Changing a minibinder against a DUF3846 domain protein

The target, a DUF3846 domain-containing protein from Bacillota: MERYAIIIKTDGVCVLLHCYPGDCLSLEEMQKIVEGHIEAVPTALAQGWSQEPGVGLALIVNEEGKLQNLPVNQTATDLSAAYNDVIVGNAILLGTTDEDFIGLTERAAQNIMKKWELGVC

The starting binder, an 88-residue miniprotein: SNEPGSGEREYRIPIDAPEERALALQRRIKKLVIQRSPDVSVTIDLERAIPRGDTFELVATVRYTGISEDEARALAERAAASLADMLN

The site centers on an exposed target strand running through Val13, Cys14, Val15, Leu16 and His18. The binder lays its second strand alongside, with backbone hydrogen bonds from its Val33, Lys30 and Lys31, plus Arg28 at the end of its first helix. On one side, binder side chains reach a target helix bearing Gln110, Met113, Trp116 and Glu117. On the other, the binder's second helix covers target Lys9 and Val15.

The structures here are computed, so every effect on binding is a prediction. Each variant is made from the current lead, initially the starting binder, and compared with it.

Carrying valine in place of Lys30 and tyrosine in place of Leu32, the binder is predicted to attach far less firmly. Lys30 lies against target Tyr4 and Leu16 and bonds to the Leu16 backbone, whereas valine only grazes Val15 and Leu16. Position 32 trades target Val13 for Met113, the binder shifts, and Arg28 loses its backbone pairing with target His18. Together the mutations seem to disturb the strand alignment.

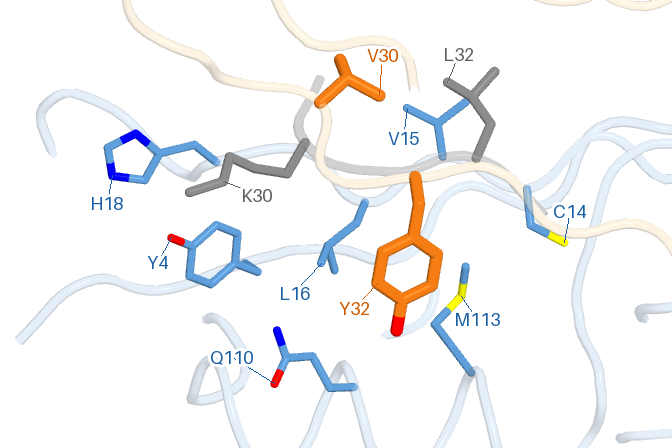
Valine in place of Lys30 and tyrosine in place of Leu32 near target Tyr4, Leu16 and Met113, with old side chains gray, new ones orange and target residues blue. Throughout, dashed lines are the polar contacts of just the one model drawn; some don't hold up in repeat predictions, and the text doesn't count them.

The variant with tyrosine in place of Lys30 and valine in place of Ile34 is expected to engage the target far less strongly than the current lead. No reliable bound arrangement emerges, so there are no new contacts to interpret. Both original residues belong to the pairing strand, with Ile34 resting against target Val13.

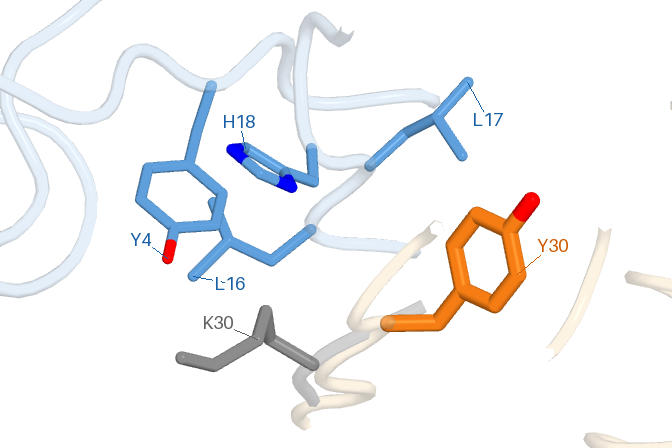
Tyrosine in place of Lys30, with target Tyr4, Leu16 and His18.

For alanine in place of Leu32 and glutamate in place of Arg48, the computed binding call is a gain. Leucine leans on target Val13, while alanine just skims that residue, Cys14, Val15 and Met113. Position 48 has no lasting target contact either way, and binder Ser82 gains a hydrogen bond to target Asp11. A smaller side chain may let the binder settle more comfortably, though neither mutation is tested alone. This becomes the current lead.

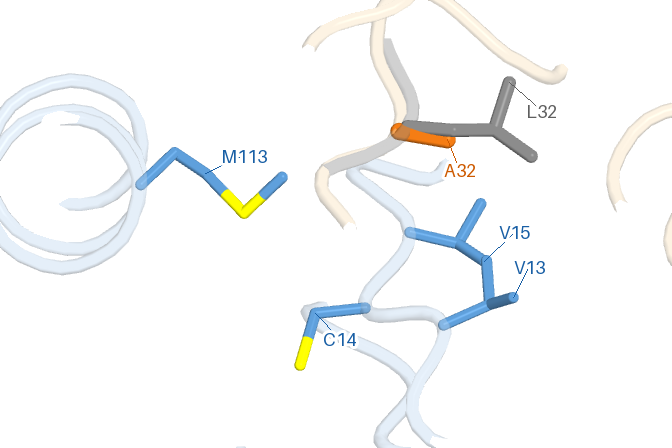
Alanine in place of Leu32, with target Val13, Cys14, Val15 and Met113.

After methionine goes in place of Tyr11 and isoleucine in place of Met86, the binder is predicted to bind tighter. Position 11 stays off the interface. Position 86 keeps target Lys9 and exchanges Ile7 for Val15, so the branched isoleucine plausibly fits the nonpolar patch beside binder Leu83. The credit cannot be divided, and both mutations are carried forward.

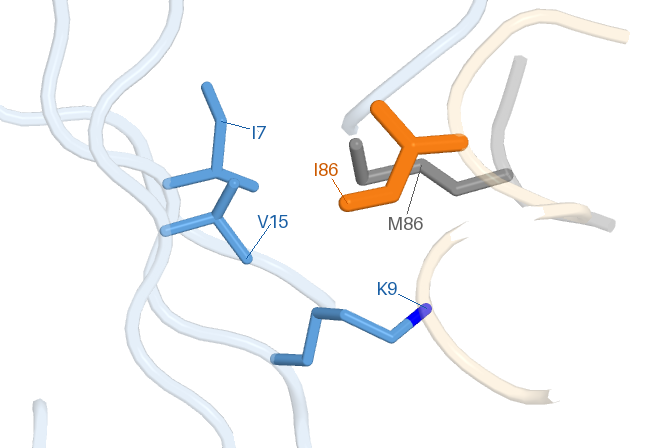
Isoleucine in place of Met86, with target Ile7, Lys9 and Val15.

With methionine in place of Ile29 and asparagine in place of Lys30, modeled affinity falls sharply. Methionine gives up the contact with target Val15. Asparagine still reaches target Tyr4 but loses Leu16, backbone bond included. Binder Lys31 also lets go of target Gln110, suggesting that the disruption spreads along the strand.

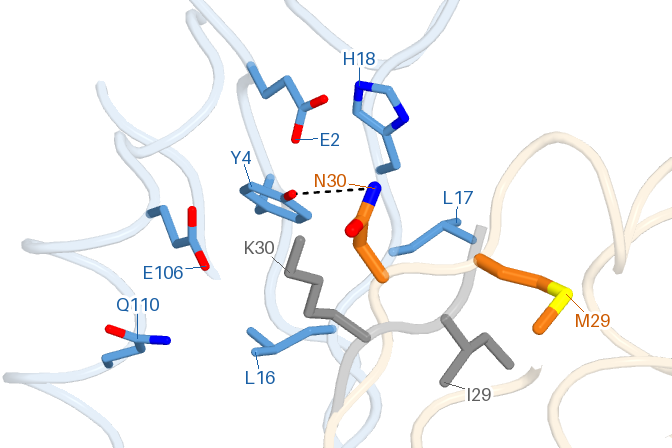
Methionine in place of Ile29 and asparagine in place of Lys30, with target Tyr4, Leu16 and Gln110.

Given valine in place of Arg28, leucine in place of Ile29, glutamate in place of Lys31 and lysine in place of Arg63, the binder is predicted to grip much worse. Backbone pairing survives at 28 and 31, but salt bridges to target Glu29 and Glu117 disappear, as do the Lys31 side-chain contacts with Leu16, Gln110 and Met113. Leucine only brushes target Val15. Backbone bonds alone are apparently insufficient.

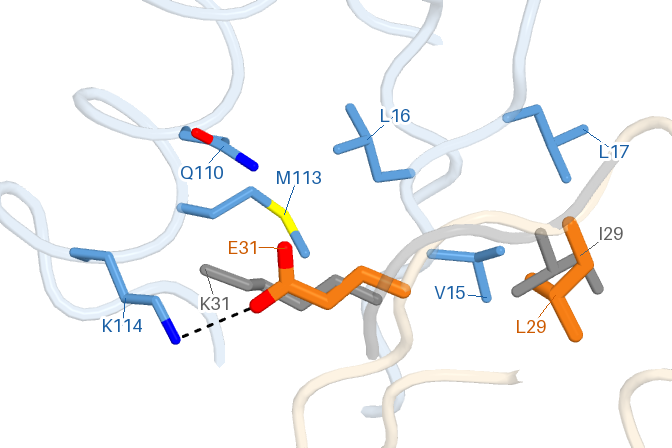
Glutamate in place of Lys31 and leucine in place of Ile29, with target Val15, Leu16, Gln110 and Met113.

Carrying tyrosine in place of Gln35 and aspartate in place of Ile86, the binder is expected to hold on far less firmly. Tyrosine settles against target Gly119, which glutamine hardly reaches. Aspartate forms a salt bridge with target Lys9 but abandons Val15, and binder contacts with target Gln110 and Trp116 go too. A charge pair may be poor compensation for lost nonpolar cover.

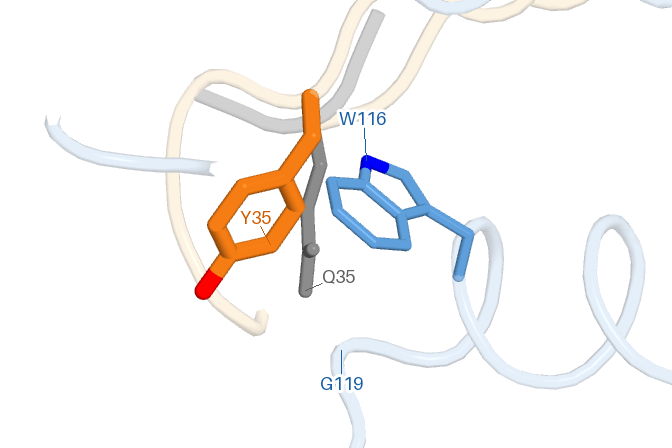
Tyrosine in place of Gln35, with target Trp116 and Gly119.

The variant with tyrosine in place of Arg28 and isoleucine in place of Ala79 engages much less strongly in the prediction. Tyrosine keeps the backbone pairing with target His18 and lies against Leu17 and Tyr20, but loses arginine's second bond to His18 and its salt bridge with Glu29. Isoleucine makes fuller contact with target Val13. The added nonpolar contact seems unable to replace those polar links.

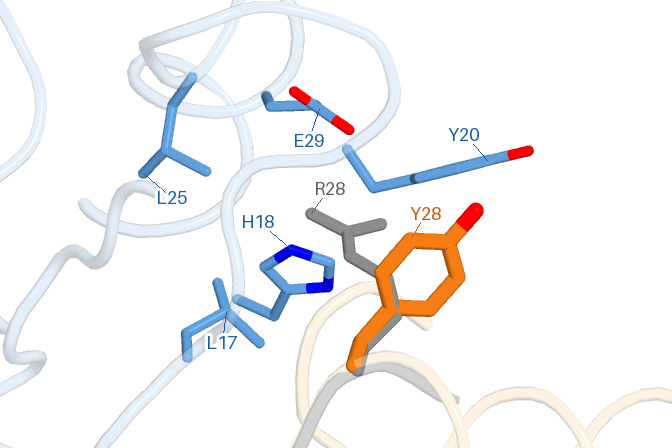
Tyrosine in place of Arg28, with target Leu17, His18, Tyr20 and Glu29.

For glutamate in place of Arg63 and leucine in place of Asn88, the predicted call is a loss. Position 88 remains marginal, just grazing target Lys32. The salt bridge from 63 to target Glu117 vanishes, and binder Lys31 turns to Glu117 at the expense of Leu16 and Gln110. That rearrangement, or an acid placed near an acid, could explain the cost.

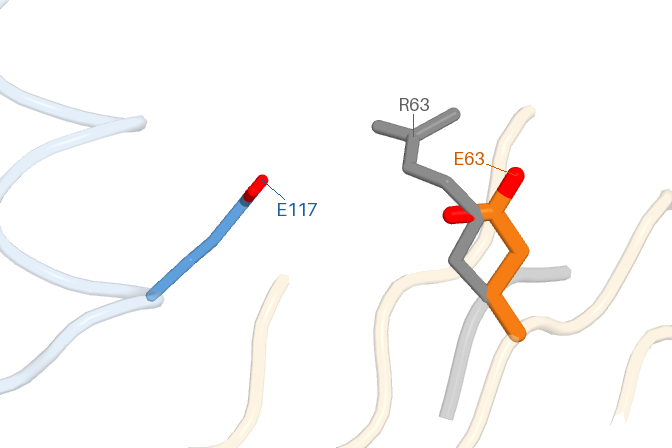
Glutamate in place of Arg63, with target Glu117.

After isoleucine goes in place of Ala60 and lysine in place of Arg78, the binder is expected to bind more loosely. Neither position has a lasting target contact before or after, so the contacts do not explain this.

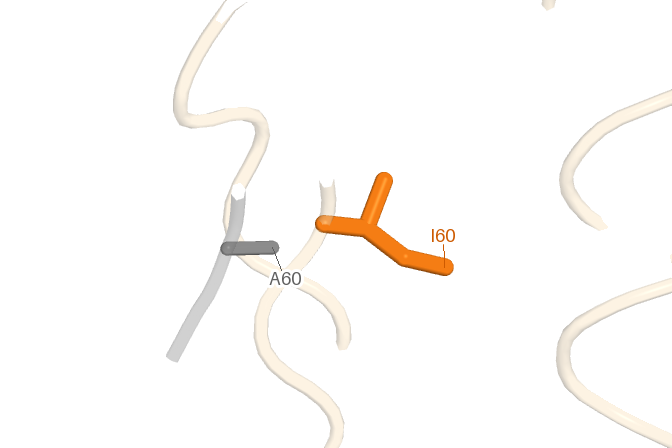
Isoleucine in place of Ala60, with no target residue close enough to draw.

With tyrosine in place of Arg63 and glutamate in place of Asn88, computed affinity holds about steady. Neither new residue keeps a target contact, and binder Thr43 loses its hydrogen bond to target Glu117. Binder Lys31 again takes over the Glu117 salt bridge, this time keeping its other contacts, while Lys30 pairs with target Glu106. Arg63 therefore looks replaceable in this setting. The current lead stays.

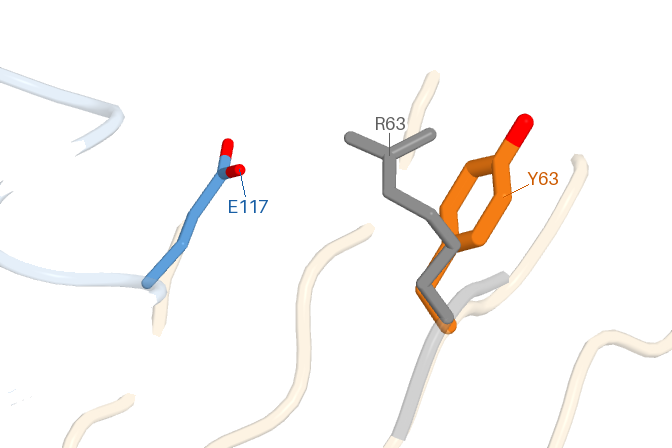
Tyrosine in place of Arg63, with target Glu117.

Given alanine in place of Val33 and asparagine in place of Ser82, the binder grips far worse in the model. Asparagine preserves the hydrogen bond to target Asp11 and adds contact with Lys9. Alanine retains the backbone bond to target Cys14 but no longer reaches Met113, Trp116 or Glu117. Binder links to target Gln110 and Glu117 also break, suggesting that valine's bulk helps seat the strand against the target helix.

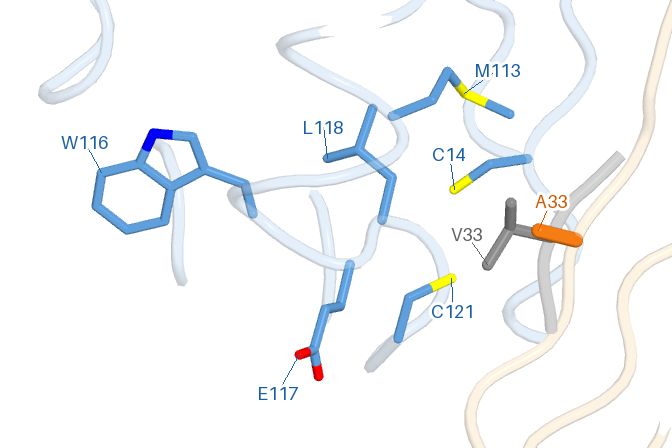
Alanine in place of Val33, with target Cys14, Met113, Trp116 and Glu117.

Carrying methionine in place of Gln35 and valine in place of Thr43, the binder is predicted to attach less firmly. Methionine gains real contact with target Trp116. Valine still touches target Glu117 but lacks the hydroxyl to bond with it. That bond also disappears in the preceding Tyr63 variant without evident cost, so its loss is an incomplete explanation.

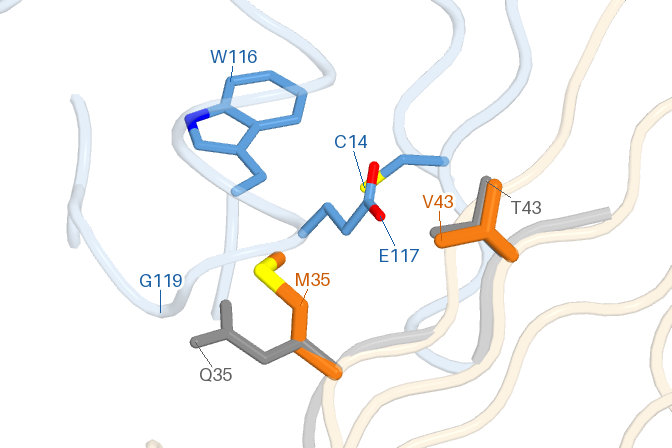
Methionine in place of Gln35 and valine in place of Thr43, with target Trp116 and Glu117.

The variant with glutamate in place of Pro38 and histidine in place of Leu83 is expected to engage far less strongly. Glutamate loses proline's faint contact with target Leu118 and Gly119. Histidine touches target Val13 as well as Val15, but a polar ring may suit these valines poorly. Binder bonds to target Gln110 and Glu117 are lost too.

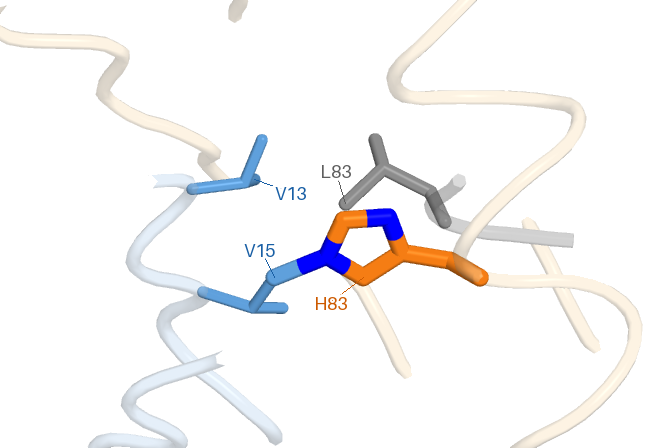
Histidine in place of Leu83, with target Val13 and Val15.

For tyrosine in place of Arg28 and aspartate in place of Ser82, the modeled call is a loss. Tyrosine again keeps the His18 backbone pairing and Tyr20 contact on the target while forfeiting the Glu29 salt bridge. Aspartate drops serine's hydrogen bond to target Asp11, as one might expect of two acids. Either change could contribute.

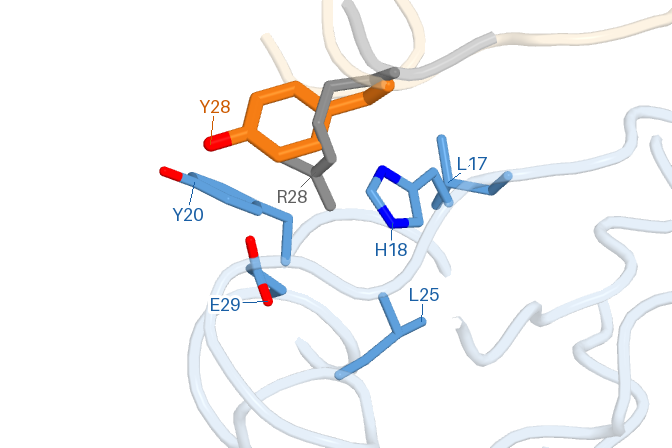
Tyrosine in place of Arg28, with target His18, Tyr20 and Glu29.

After tyrosine goes in place of Lys31 and aspartate in place of Ser82, predicted binding is much looser. Tyrosine preserves the contacts with target Leu16 and Met113 but not the hydrogen bond to Gln110. Aspartate now sits close to target Asp11, where the like charges presumably repel.

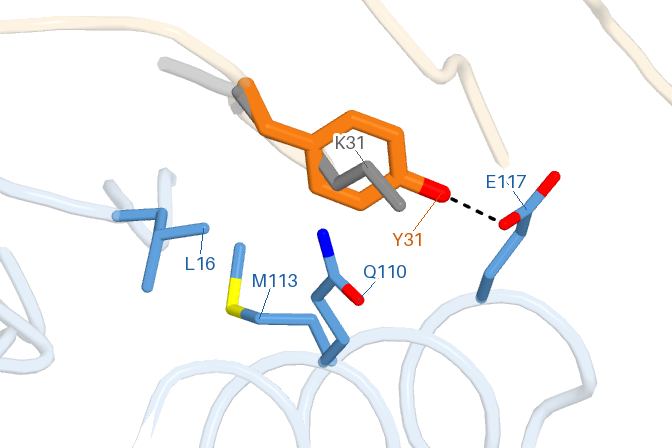
Tyrosine in place of Lys31, with target Leu16, Gln110 and Met113.

With valine in place of Arg28 and asparagine in place of Gln35, expected affinity falls steeply. Asparagine gains a hydrogen bond to the target's Trp116 backbone. Valine keeps the His18 backbone pairing and touches Leu17, but loses target Tyr20, Glu29 and the second His18 bond. Every replacement of Arg28 so far accompanies a predicted loss, which points to a need for its reach and charge.

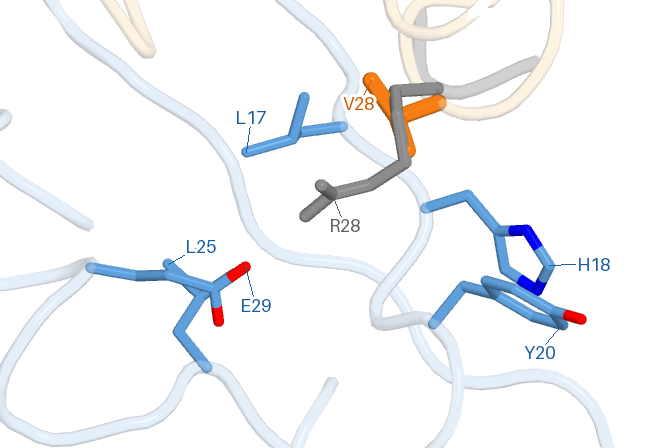
Valine in place of Arg28, with target Leu17, His18, Tyr20 and Glu29.

Given arginine in place of Glu8, alanine in place of Glu19, isoleucine in place of Leu25 and glycine in place of Ala60, the binder is predicted to grip better. None of these positions holds a target contact, and binder Thr43 even loses its hydrogen bond to target Glu117. The contacts leave the gain unexplained, although an effect on the binder's own fold is possible. All four mutations are kept.

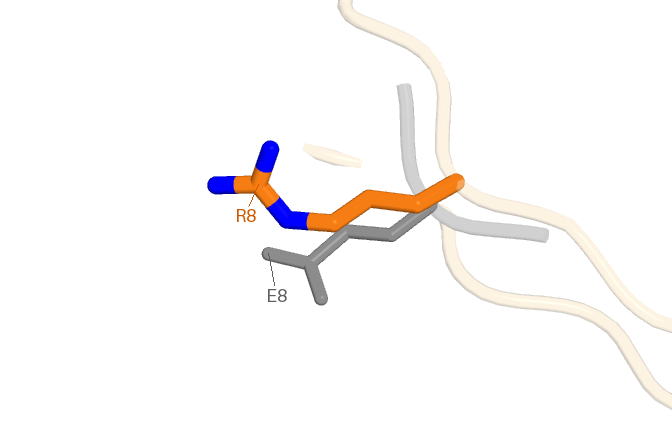
Arginine in place of Glu8, with no target residue close enough to draw.

That variant is the best overall, with a confidently modeled interface and far better predicted binding than the start. It carries Arg8, Met11, Ala19, Ile25, Ala32, Glu48, Gly60 and Ile86.

Its sequence: SNEPGSGRREMRIPIDAPAERALAIQRRIKKAVIQRSPDVSVTIDLEEAIPRGDTFELVGTVRYTGISEDEARALAERAAASLADILN

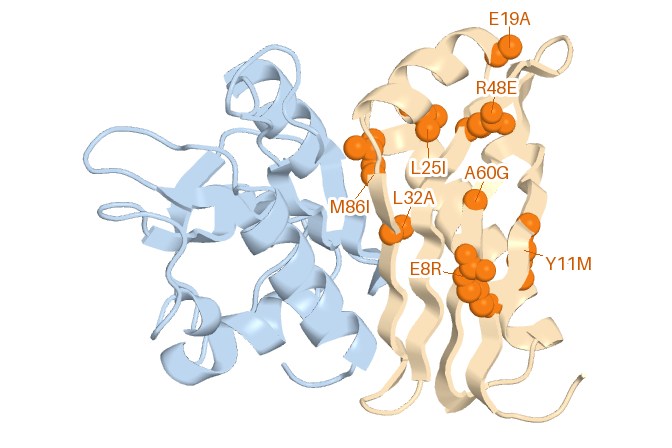
The final complex, with the target pale blue, the binder pale orange and side chains that differ from the start as orange spheres.

The predictions favor a binder that pairs its backbone with target Cys14, Leu16 and His18 and supports that pairing with side chains. They favor arginine at binder position 28 for target His18, Tyr20 and Glu29, and lysines at 30 and 31, whose long stems lie against Tyr4, Leu16 and Met113 while their tips reach Glu106 and Gln110. Position 32 does well small, and 33 appears to need valine's bulk against target Met113. Binder Ile29, Leu83 and Ile86 supply nonpolar cover for target Val15, and Ser82 offers a neutral hydrogen bond to Asp11. Binder Ser41, Thr43 and Arg63 meet target Glu117, though the side-chain bonds from the last two look negotiable.

Since the mutations come in groups, these preferences are inferences. The predictions argue against replacing the basic residues at binder positions 28, 30 and 31, putting acids at 63 or 82 near the target's own acids, and placing polar or charged groups over target Val15.